# Mutating a nanobody against a DUF6795 domain-containing protein

The target is a DUF6795 domain-containing protein from Thalassolituus.

Target sequence: MFGFGNKSEERHVTSSPIEGRIFENGIPVSNARIVRKVRSNINQDWVLEEFKTDDNGYFNLPIKEEVYSLGLTQFVSATQIDIEINGQLVNFWYSNNSRGHLYSEFGGAALENLICELTNEEIIINGDGYGILTKCLWSNMPKTSDTTDN

Starting nanobody, numbered sequentially: QVQLQESGGGLVQAGGSLRLSCAASGRTVSRLSIGWFRQAPGKEREFVATVSWRSGSTVYADFVKGRFTLSRDNAKNMVYLQMNSLKPEDTAVYYCGADVLSDGSNNEVAYHYWGQGTQVTVSS

The predicted pose of the binder on its target:
């Protein structure tokens, strides 16, 4: 049947751009290897990319996108970001994205003033179509996050 | 860190029952949903059931609905999978996973933490 089953391929954001600074006990983690792993329910093999922090602990990870047909599958992707400390990878960010739009795994907006501290306890922030497990804080964090005390 | 440990697997005759347990430990576990998946030899891992820690809502795969019951004990950070009327096709390694989405997911990609698995073998 023409047209009905002919869906165009669409671009989906599997990992939105993320930049910030990362510290260990208040000291910038300088010139350290960062590993971003991304997969989706369409491409379930982890794709690894390496980055480095600068002298001030600054990192900048670019957008990652995947092209596929939306027809019969519901999108979900997972991003894990680790930093190498003394030869060992330490996770500081994990997020899910079920919408596939730019910044949807962050609740709709770019992360502003992102500061990650490796000695922090992990927190969970989740909302409609996304979930984050992180050692980071940012100035425009969603106010409805699941960070309630008790 | 979150750690998950499954237990309760074993050998059972068709028509029998088993209760699997998933013990969760670590900080944040009360903010995570727990799901059960299984993997038979030569097959891909497949969704069995999930429960939301926030709402308590449960979702079951169609092939196990009516035979399996998922329950949780928040005080002990335990999730239980009661499996009744077992069939040989239920033979698999059963895994529990923890999911950052508050209502859980039927897709394994959403699960960040995983246990080591427990073997269930159903003989005819």
């Amino acid at each position: 049947m023409f047209g009905f089953g002919n869906k165009s391929e669409e671009r989906h954001v599997t990992s939105s751009p993320i930049e910030g600074r990362i510290f260990e006990n208040g000291i910038p983690v300088s010139n350290a290897r960062i590993v971003r792993k991304v997969r989706s329910n369409i491409n379930q093999d982890w794709v690894l990319e390496e980055f480095k922090t600068d002298d001030n602990g600054y990192f900048n990870l670019p957008i990652k996108e995947e092209v596929y047909s939306l027809g019969l599958t519901q999108f979900v992707s997972a991003t894990q970001i680790d930093i190498e400390i003394n030869g060992q990878l330490v996770n500081f960010w994990y997020s899910n994205n079920s919408r596939g739009h730019l910044y949807s795994e962050f609740g709709g907006a770019a992360l502003e003033n992102l500061i990650c501290e490796l000695t922090n306890e992990e927190i969970i922030i989740n909302g409609d179509g996304y979930g984050i497990l992180t050692k980071c804080l940012w100035s425009n964090m969603p106010k409805t996050s699941d960070t309630t005390d008790n | 860190q979150v750690q998950l440990q499954e237990s309760g697997g074993g050998l059972v005759q068709a028509g029998g029952s088993l209760r699997l347990s998933c013990a969760a430990s670590g900080r944040t576990v009360s903010r995570l949903s727990i799901g059960w998946f299984r993997q038979a030899p030569g097959k891909e891992r497949e969704f069995v059931a999930t429960v939301s820690w926030r709402s308590g809502s449960t979702v079951y795969a169609d092939f196990v609905k009516g035979r399996f019951t998922l329950s949780r004990d928040n005080a002990k950070n335990m999730v239980y999978l009661q499996m009744n009327s077992l069939k040989p096709e239920d033979t698999a390694v059963y895994y529990c996973g923890a999911d950052v989405l508050s209502d859980g997911s039927n897709n394994e990609v959403a699960y960040h933490y995983w246990g080591q698995g427990t073997q269930v073998t159903v003989s005819s």

All structures and outcomes here are computed predictions, and none comes from a measurement.

## V to I at position 109 and H to R at position 112

Together, these CDR3 mutations are expected to help, and both are kept. Isoleucine retains valine's contacts with target R39, S40, V76 and S77 and also reaches Q44. Arginine rests on target Y94, as histidine does, and adds a hydrogen bond to N91. Either mutation could be responsible.

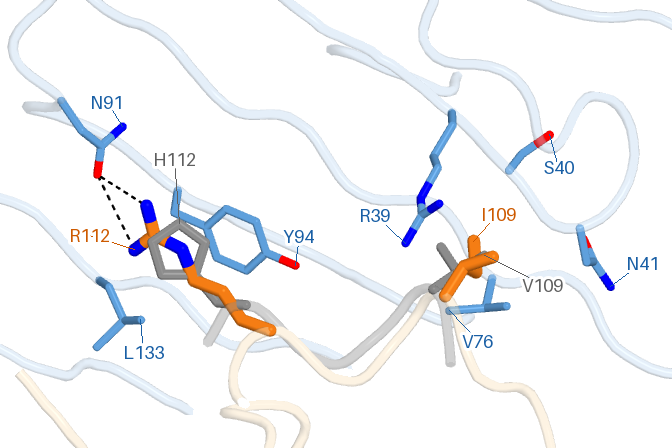
V to I at position 109 and H to R at position 112 near target V76 and Y94, with old side chains gray, new ones orange and target residues blue. These views use one predicted model apiece and draw its polar contacts as dashes; the text counts only contacts that most of the models share.

## I to E at position 109

This mutation is expected to hurt greatly, and the nanobody can no longer be placed reliably. Despite the nearby positive charge of target R39, glutamate probably suits the packing around target V76 poorly.

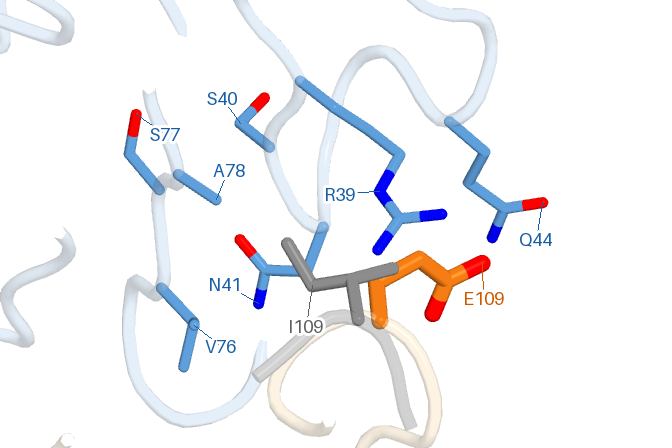
I to E at position 109, beside target R39, S40 and V76.

## S to H at position 102 and A to V at position 110

The pair is expected to hurt badly. Binder position 102 loses its hydrogen bond to the target G127 backbone, while position 110 trades a backbone bond to target N96 for contact with V76. The nanobody shifts, suggesting that at least one larger side chain does not fit.

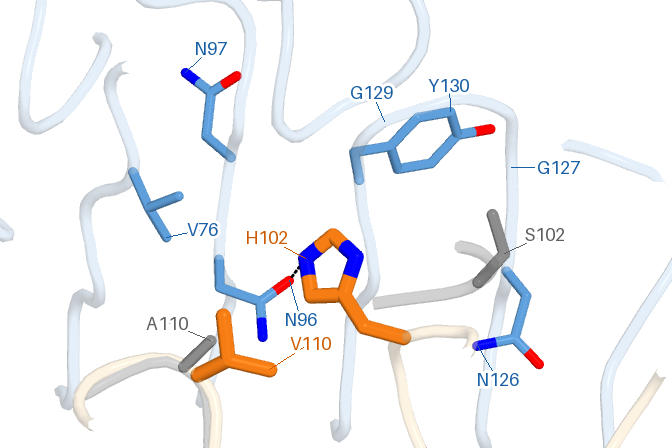
S to H at position 102 and A to V at position 110, near target V76, N96 and G127.

## R to H at position 112

Restoring histidine is expected to hurt. It touches target Y94 and L133 but gives up the bond to N91, and binder I109 loses target S77. With I109 present, arginine is therefore preferred to histidine.

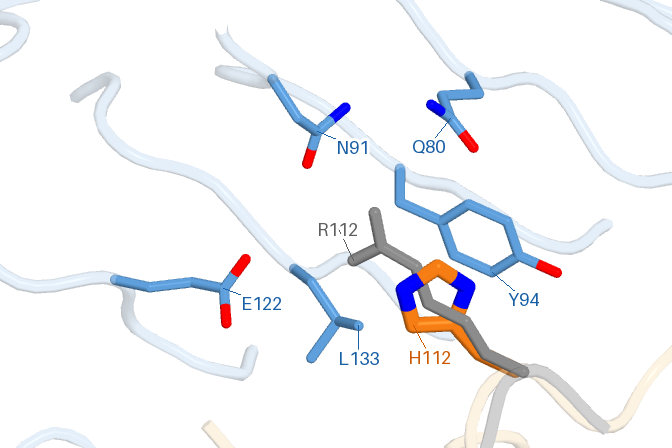
R to H at position 112, with target N91, Y94 and L133.

## R to D at position 112

Aspartate is expected to hurt severely, leaving no dependable model of the complex. A short acidic side chain may cover target Y94 poorly and repel the nearby E122.

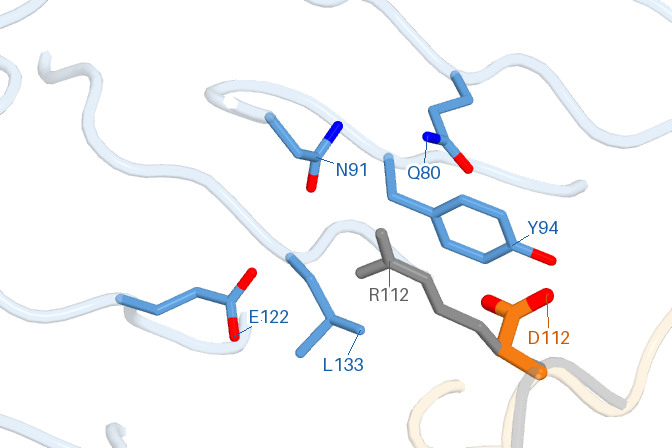
R to D at position 112, overlaid on the earlier pose near target Y94 and E122.

## L to W at position 101 and I to L at position 109

These mutations are expected to hurt. Tryptophan gains target V76 and S98 but leaves Y130, while leucine gains target N41 but leaves S40 and S77. The new contacts apparently do not compensate, and neither mutation can be singled out.

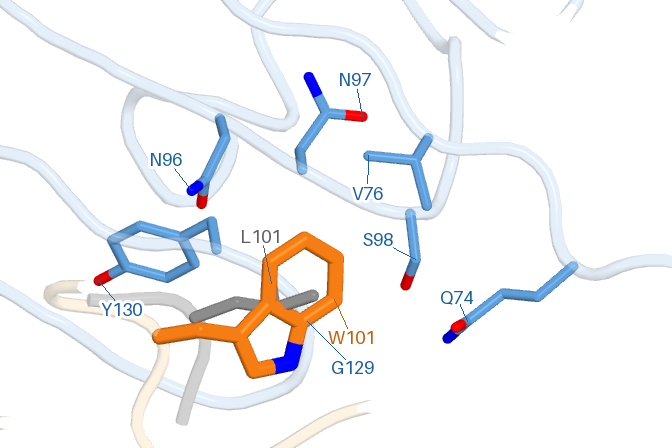
L to W at position 101, among target N96, S98 and Y130.

## I to G at position 109

Removing this side chain is expected to hurt greatly, and no reliable arrangement emerges. Glycine cannot replace isoleucine's packing and may loosen the loop. Together with the glutamate variant, this suggests a need for nonpolar bulk.

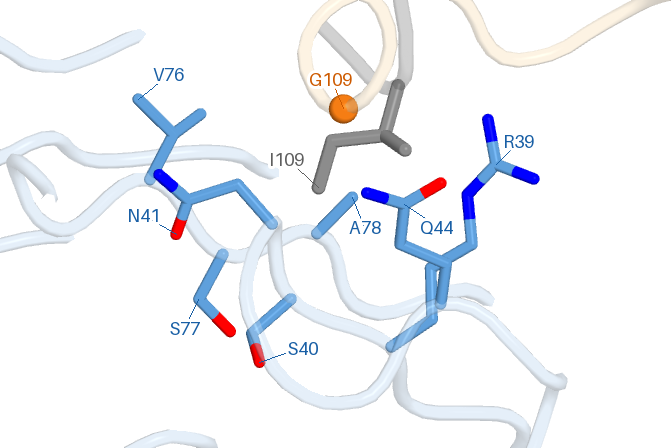
I to G at position 109, facing target R39, V76 and S77.

## R to V at position 112

Valine is expected to help, and it joins the best design so far. It gives up the bond to target N91 and lies against Y94 and L133. Histidine touches the same pair, so valine's advantage may come from its compact, nonpolar shape.

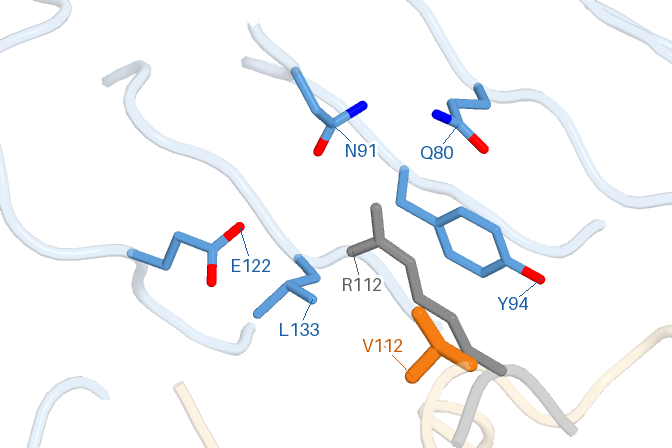
R to V at position 112, beside target Y94 and L133.

## R to A at position 31

This CDR1 mutation is expected to hurt. Alanine preserves the contact with target I124 and the backbone bond to N126, but loses the salt bridge to D146. Binder W53 also parts from target N126. Arginine's long, charged side chain seems useful here.

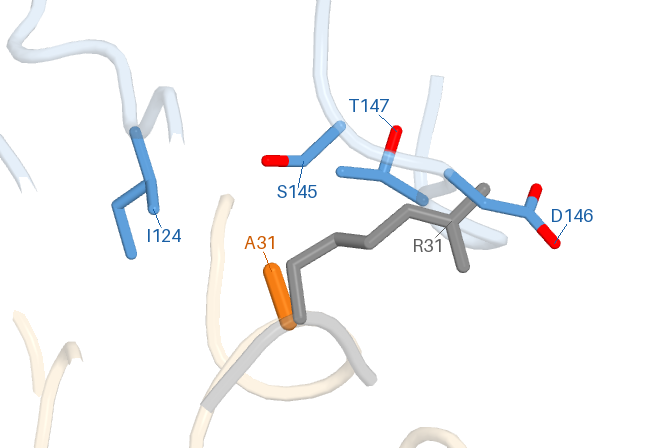
R to A at position 31, near target I124 and D146.

## R to Y at position 27 and R to F at position 31

The double mutation is expected to hurt severely, and the nanobody's placement becomes uncertain. Aromatic rings cannot replace the salt bridges from binder R27 to target E121 and D149, or from binder R31 to target D146. Lost charge complementarity is a plausible cause.

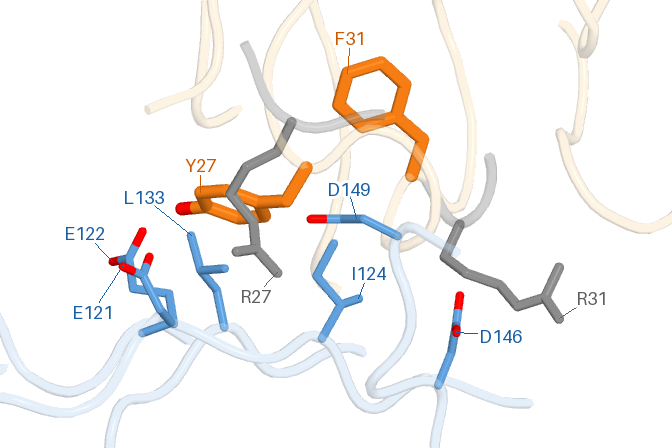
R to Y at position 27 and R to F at position 31, overlaid on the earlier pose near target E121, D146 and D149.

## T to Y at position 28

Tyrosine is expected to help and is carried forward. Whereas threonine touches target D149, tyrosine lies against E122, I124 and L133 and hydrogen-bonds to E122. A ring with a polar tip appears well matched to this mix of nonpolar and acidic residues.

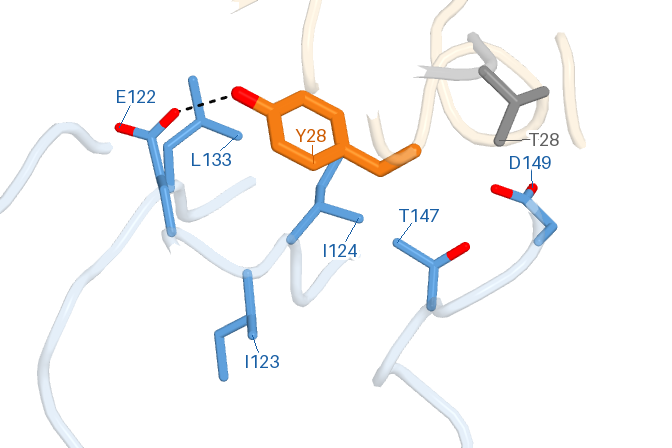
T to Y at position 28 near target E122, I124 and L133, with the old binder overlaid on the new pose.

## A to L at position 110

This enlargement is expected to hurt greatly. Leucine presses on target V76 and N96, which alanine only grazes, but binder R27 and Y28 both lose their bonds to target E122. Extra bulk in CDR3 may thus disturb the seating of CDR1.

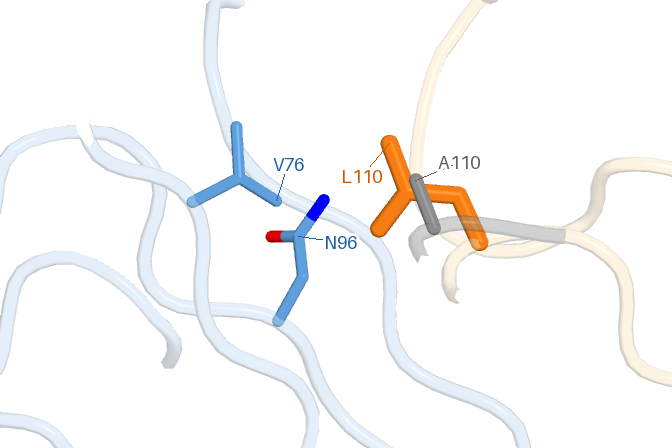
A to L at position 110, against target V76 and N96.

## Y to L at position 28

Leucine here is expected to hurt. It keeps target I124 but loses E122 and L133, and binder V100 loses target I124 and L133. Nonpolar character alone seems unable to replace tyrosine's reach and hydroxyl group.

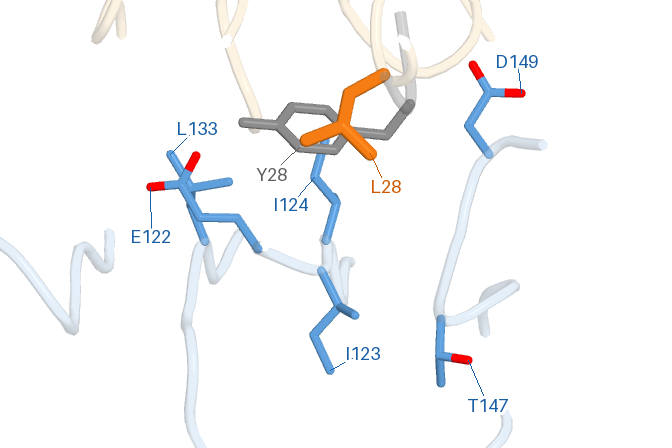
Y to L at position 28, with target E122, I124 and L133.

## L to M at position 101 and V to R at position 112

This pair is expected to make little difference and is not kept. Methionine adds contacts with target S98 and G129, while arginine adds a hydrogen bond to target N91 and a salt bridge to E122. The contacts do not explain the tie, though the mutations may offset each other.

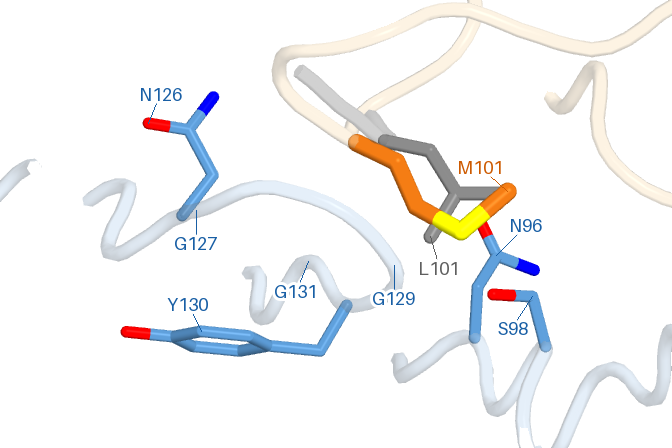
L to M at position 101, near target N96, S98 and Y130.

## Y to L at position 28 and D to G at position 103

The combination is expected to hurt. Glycine removes a negative charge close to target D128, but leucine again forfeits the hydrogen bond to target E122. Since that leucine is unfavorable alone, glycine's own effect remains unclear.

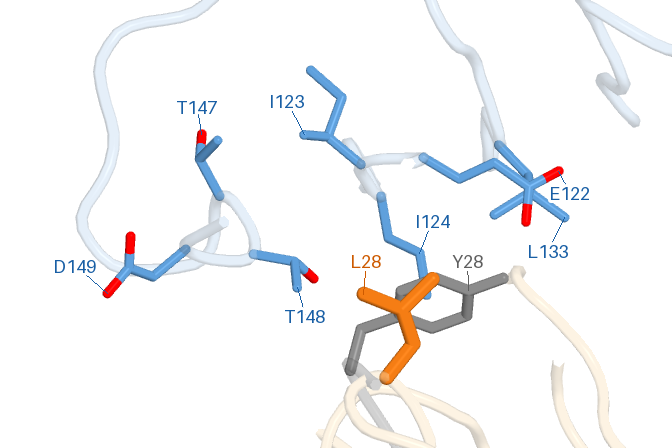
Y to L at position 28, beside target E122 and I124.

## R to L at position 31

This mutation is expected to hurt badly. In the best design so far, the arginine side chain hydrogen-bonds to target N126 and the S145 backbone. Leucine keeps only the backbone's own bond to N126, though it touches target I124 and D146. Binder R27 and Y28 also lose their bonds to target E122, which may explain why the penalty exceeds alanine's.

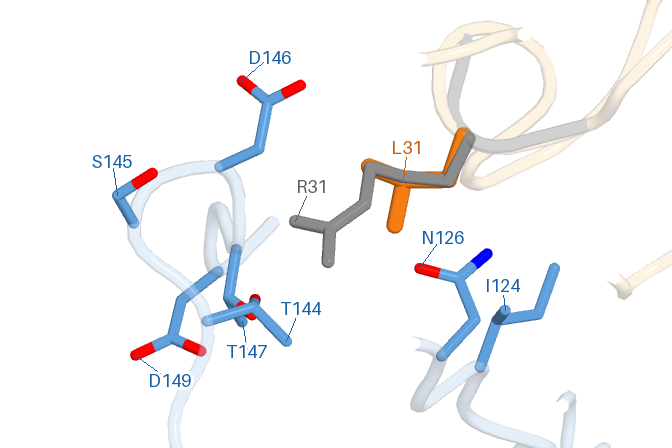
R to L at position 31, among target I124, N126, S145 and D146.

## What this target wants from a binder

The best design overall carries T to Y at position 28, V to I at position 109 and H to V at position 112. Together they are expected to help greatly relative to the start, and the interface is modelled with confidence.

Final sequence: QVQLQESGGGLVQAGGSLRLSCAASGRYVSRLSIGWFRQAPGKEREFVATVSWRSGSTVYADFVKGRFTLSRDNAKNMVYLQMNSLKPEDTAVYYCGADVLSDGSNNEIAYVYWGQGTQVTVSS

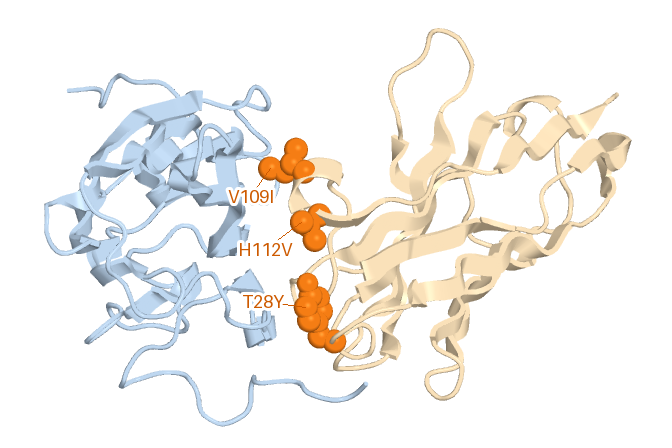
The final complex, with the target pale blue, the binder pale orange and the mutated side chains as orange spheres.

In the binder's CDR3, the predictions favor branched nonpolar side chains: I109 against target R39, S40, V76 and S77, and V112 against target Y94 and L133. Binder V100, L101 and Y113 supply further packing. In CDR1, they favor tyrosine at 28, spanning target E122, I124 and L133, and arginine at 31, reaching target N126 and the loop around S145 and D146. Binder R27 and S102 bond to the target backbone, although neither is mutated alone.

The predictions argue against acidic residues at binder positions 109 and 112, glycine at 109, and nonpolar replacements at 28 and 31. They also favor keeping position 110 small, since added contact there comes with losses elsewhere in the interface.